Researcher: Which surface does this antibody Fv cover on its target, a VapC family toxin of a type II toxin-antitoxin system from Candidatus Sysuiplasma superficiale?

Target: MVVLDTNVAINVLHGDSGVIDAINTYSEGSKLSITVVNQYELLRELITEGEQGRERLREFLSALIIHTLGEKEINCSAEIYQKLKERGKHVNEPDIIIAGIAMSNSERLLTSDRDFRPIKSSSPVWDRQIILP

Starting design: VH: DVQLQESGPSLVKPSQTLSLTCSVTGDSISGGLWSWIRKFPGNRLEYMGYVYKYIPNSYNPSLKSRISITRDTSKNQYYLDLNSVTTEDTATYYCANIVRDYWGQGTLVTVSA VL: DIVLTQSPATLSVTPGNSVSLSCRASQSVSTRLHWYQQKSHESPRLLIKAANTRASGIPSRFSGSGSGTDFTLSINSVETEDFGMYFCQQSSTAPHTFGGGTKLEIK

Modeller: It covers the mostly helical stretch from N11 to T25, including the acidic D16 and D21, plus strand residue L32 and the region from R56 to L64. All structures and binding outcomes here are computed, not measured. Numbering runs sequentially along each chain, with no antibody scheme. Antibody residues are marked heavy or light, and the rest are the target's.

Researcher: With the start as the running best, what do heavy Y50H and Y52F do in CDR-H2?

Modeller: The design ranks lower. Heavy Y50 originally grazes G15 and R56, while heavy Y52 rests on I20. Both swaps remove a tyrosine hydroxyl, but the new pose is too uncertain to show which matters.

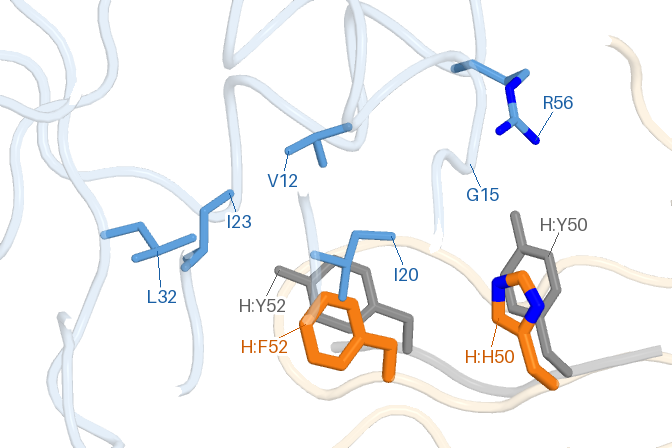
Heavy Y50H and Y52F overlaid on the earlier pose near I20 and R56, with old side chains gray, new ones orange and target residues blue. Dashes in these pictures mark polar contacts in a single prediction; a bond that most other predictions lack is treated as absent in the text.

Researcher: And heavy Y52K with heavy G32S in CDR-H1?

Modeller: The calculation strongly disfavors them. Heavy G32 lies at the edge of I20 and N24. Lysine may be a poor substitute for a ring against hydrophobic I20, though the pose is unreliable and serine could contribute too.

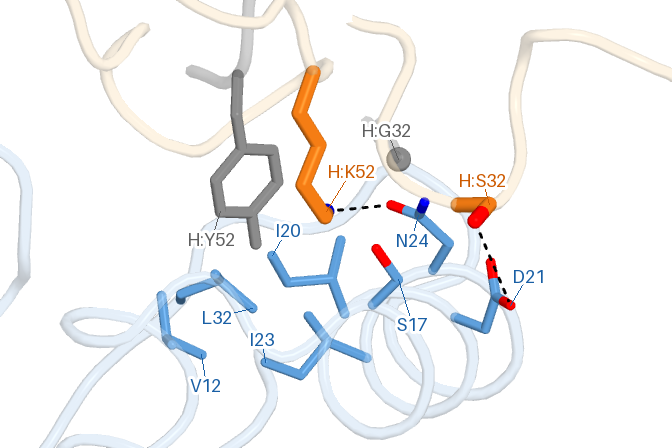
Heavy G32S and Y52K near I20, D21 and N24.

Researcher: Suppose heavy Y52H is paired with light R32N in CDR-L1?

Modeller: That ranks far lower, with no dependable pose. Light R32 forms a salt bridge with D16, which neutral asparagine cannot do, and histidine offers I20 a smaller, more polar ring. Either could be costly.

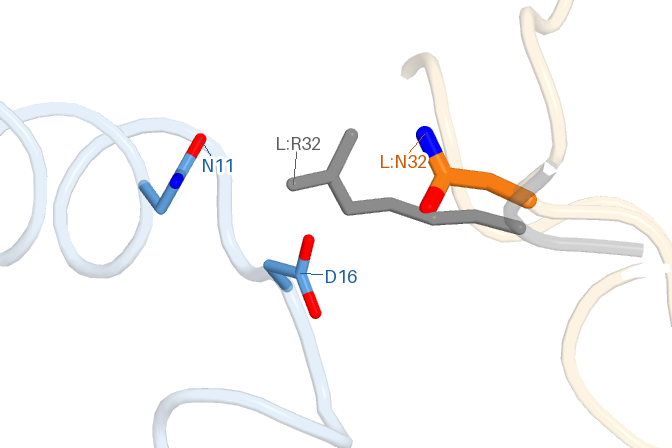
Light R32N overlaid on the earlier pose beside N11 and D16.

Researcher: What about heavy L33Y and P56T?

Modeller: This design also falls far below the start. Heavy L33 sits against S17 and I20, and heavy P56 against E59. Tyrosine might crowd the helix, or losing proline might loosen CDR-H2, but the placement is too doubtful to say.

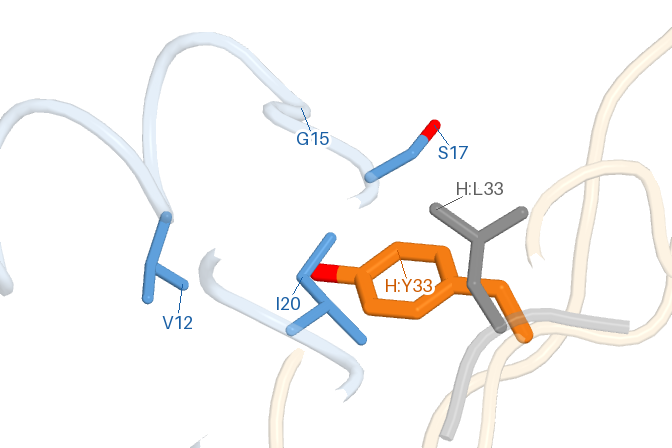
Heavy L33Y near S17 and I20.

Researcher: How does heavy P56D fare alone?

Modeller: It is disfavored. Aspartate puts negative charge where proline meets the acidic E59, so repulsion is plausible, although the pose is unresolved. Lost loop rigidity would fit both this swap and the threonine.

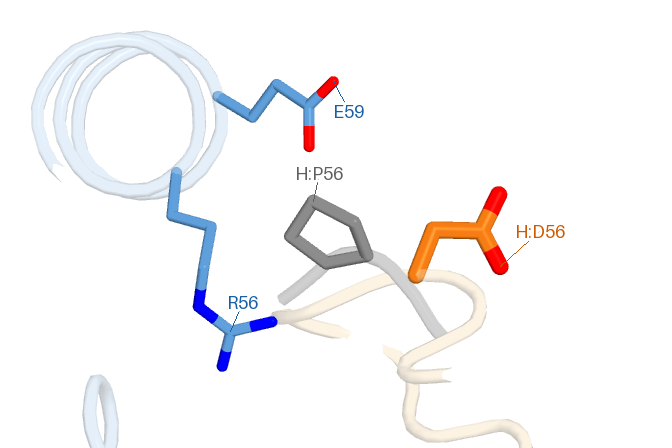
Heavy P56D beside R56 and E59.

Researcher: What happens with heavy R100H in CDR-H3 and light R32Y?

Modeller: Together they rank lower. Heavy R100 has a salt bridge to D21 and a hydrogen bond to T25, while light R32 pairs with D16. No trustworthy pose emerges, but giving up positive charge beside both aspartates is a likely cost.

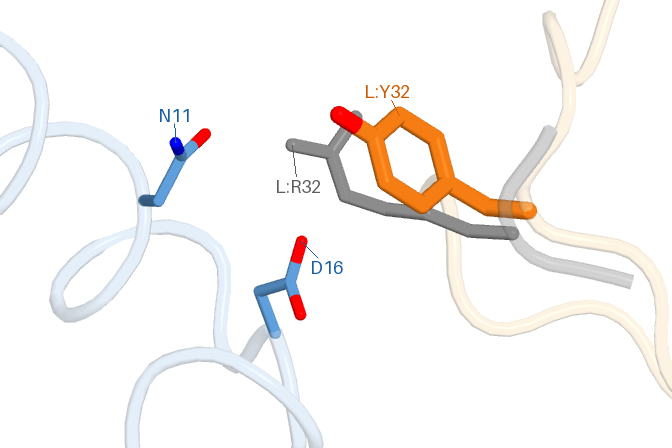
Light R32Y overlaid on the earlier pose beside N11 and D16.

Researcher: And heavy G32R by itself?

Modeller: It ranks higher and becomes the running best. Where glycine only skims I20 and N24, arginine reaches D21 and forms a salt bridge. Giving that aspartate a second positive partner apparently outweighs the loss of heavy L33's contact with S17.

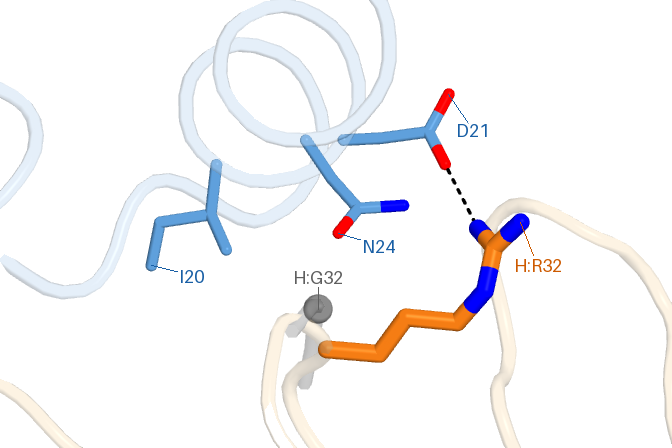
Heavy G32R near I20, D21 and N24.

Researcher: On that background, what of heavy G31R and light R32H?

Modeller: The calculation disfavors the pair and leaves the pose uncertain. Heavy G31 only brushes N24, and a side chain there may not fit the loop. Histidine, being mostly neutral, is also unlikely to preserve the salt bridge to D16.

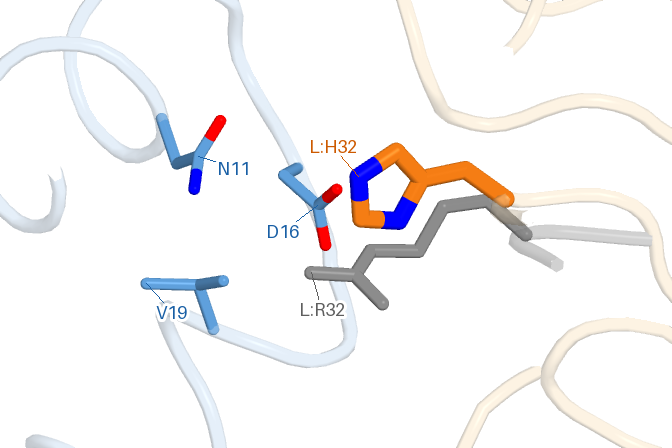
Light R32H near N11, D16 and V19.

Researcher: How about heavy R32K with light H96K in CDR-L3?

Modeller: The design ranks about level, so the running best stays. The pose shifts, however. Heavy K32 lies against G29 instead of pairing with D21. Light 96 trades a hydrogen bond to G15's backbone for one to S17 and a salt bridge with D21.

Heavy L33 leaves I20 and bonds to N24 through backbone, heavy I55 moves from L13 to I20, heavy V99 gains T25, and heavy P56 loses E59. The gains and losses seem to cancel.

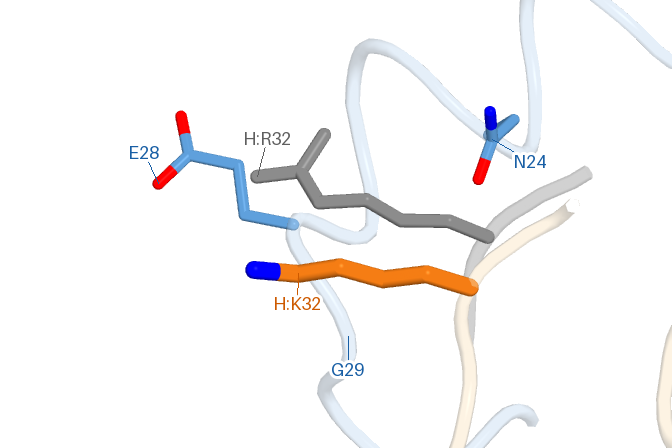
Heavy R32K near N24, E28 and G29, with the old binder overlaid on the new pose.

Researcher: What does heavy Y52M do?

Modeller: It ranks far lower, without a reliable pose. Methionine is hydrophobic, so that property alone seems insufficient against I20. Considering the phenylalanine, lysine and histidine designs too, I infer a preference for tyrosine's ring and hydroxyl together, though only methionine is tested alone.

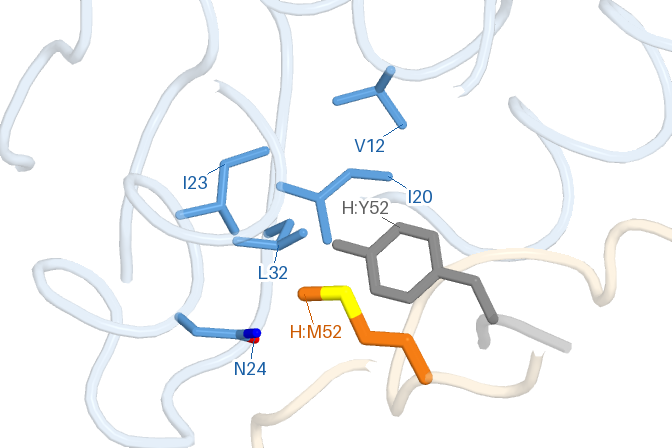
Heavy Y52M near V12, I20 and I23.

Researcher: And heavy G31Q?

Modeller: It is strongly disfavored, and its placement is unclear. Glycine's faint contact with N24 doesn't explain this. The loop may need glycine's backbone freedom or small size, which would also fit the arginine design.

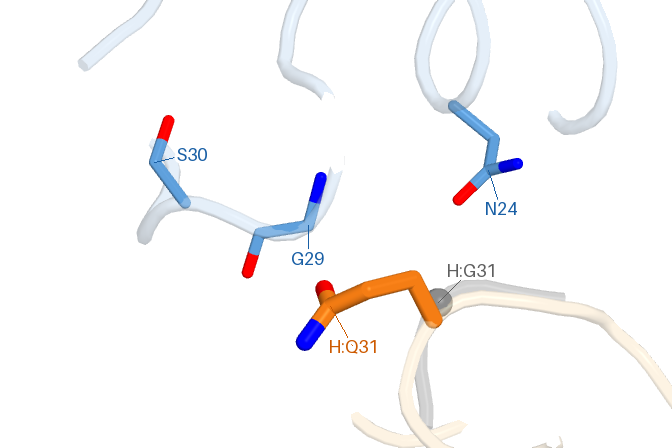
Heavy G31Q overlaid on the earlier pose near N24, G29 and S30.

Researcher: What comes of light R32K with light T93K in CDR-L3?

Modeller: The calculation favors them, and both carry forward. Light K32 keeps the contact and salt bridge with D16, while light K93 grazes H14 just as threonine does. Heavy P56 loses touch with E59. These contacts don't explain the gain, and neither swap can be credited alone.

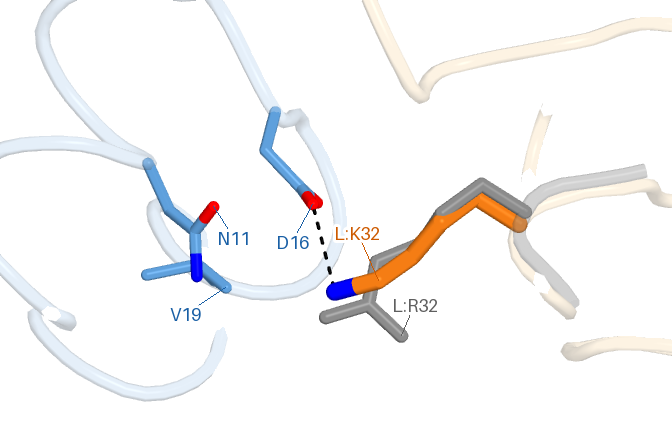
Light R32K near N11, D16 and V19.

Researcher: What about light S91G and S92K in CDR-L3?

Modeller: This design ranks far higher and is the new running best. Light S91 only skims G15 through G18, whereas glycine makes hydrogen bonds with S17, one of them backbone to backbone. Removing the side chain may let the loop settle closer.

Light K92 adds N11 and G15 to serine's faint contacts with H14 and D16, and heavy P56 regains E59. The new bonds are a tempting explanation, but lysine's charge near D16 could also help.

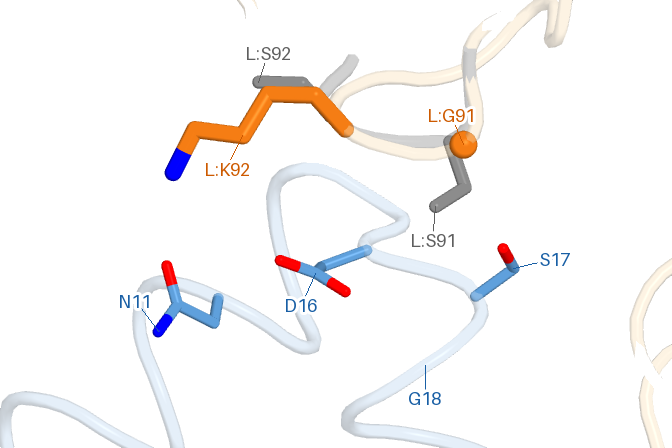
Light S91G and S92K near N11, D16, S17 and G18.

Researcher: And heavy V99N in CDR-H3?

Modeller: It ranks far lower. Valine nestles against S17 and D21. Asparagine still touches D21 and adds a hydrogen bond to it, but loses S17. That bond probably fails to repay the lost packing and the cost of stripping water from a polar group.

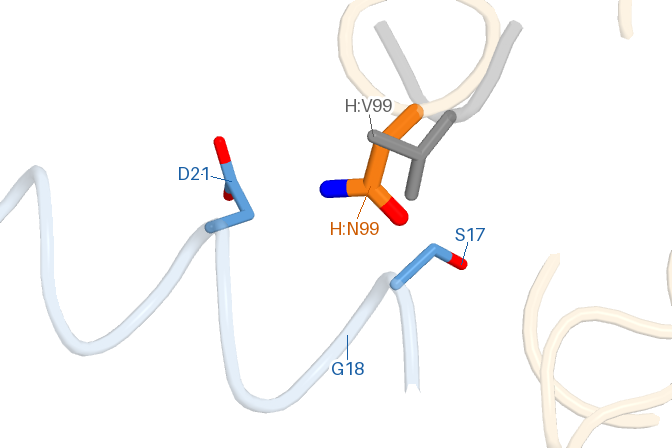
Heavy V99N near S17, G18 and D21.

Researcher: Which design is best overall?

Modeller: The one with heavy G32R and light R32K, S91G, S92K and T93K. It ranks far above the start, and its predicted interface is confident.

Final design: VH: DVQLQESGPSLVKPSQTLSLTCSVTGDSISGRLWSWIRKFPGNRLEYMGYVYKYIPNSYNPSLKSRISITRDTSKNQYYLDLNSVTTEDTATYYCANIVRDYWGQGTLVTVSA VL: DIVLTQSPATLSVTPGNSVSLSCRASQSVSTKLHWYQQKSHESPRLLIKAANTRASGIPSRFSGSGSGTDFTLSINSVETEDFGMYFCQQGKKAPHTFGGGTKLEIK

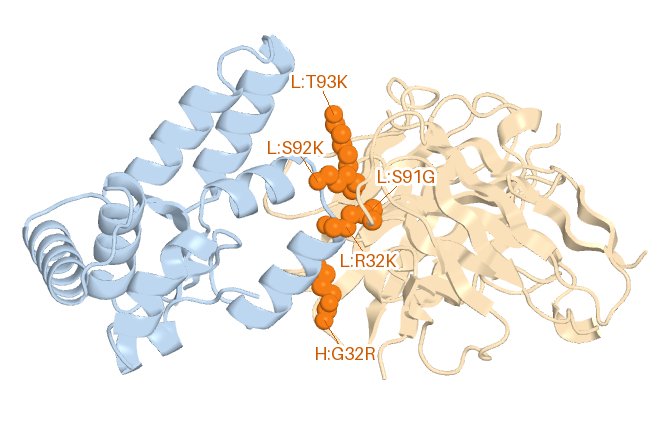
The whole final complex, with the target pale blue, the binder pale orange and side chains that differ from the start as orange spheres.

Researcher: So what does this target want from a binder?

Modeller: The predictions favor positive partners for its two aspartates: heavy R32 and R100 for D21, and lysine or arginine at light 32 for D16. They also favor a CDR-L3 that hydrogen-bonds along H14 to S17 through light G91, A94 and H96. The lysines at light 92 and 93 belong to favored pairs, but their individual value is unknown.

Hydrophobic packing completes the modelled interface. Heavy L33 and Y52 cover I20, heavy I55 meets V12 and L13, and heavy V99 fits against S17 and D21. Heavy Y54, never swapped, bonds to L32's backbone and lies against F60, A63 and L64, while heavy Y50 and P56 hydrogen-bond to R56.

The calculation discourages replacing heavy Y52 or G31, putting aspartate at heavy 56 near E59, and trading heavy V99's packing for a polar contact. On the evidence of paired swaps only, it also discourages removing the positive charge that faces D16.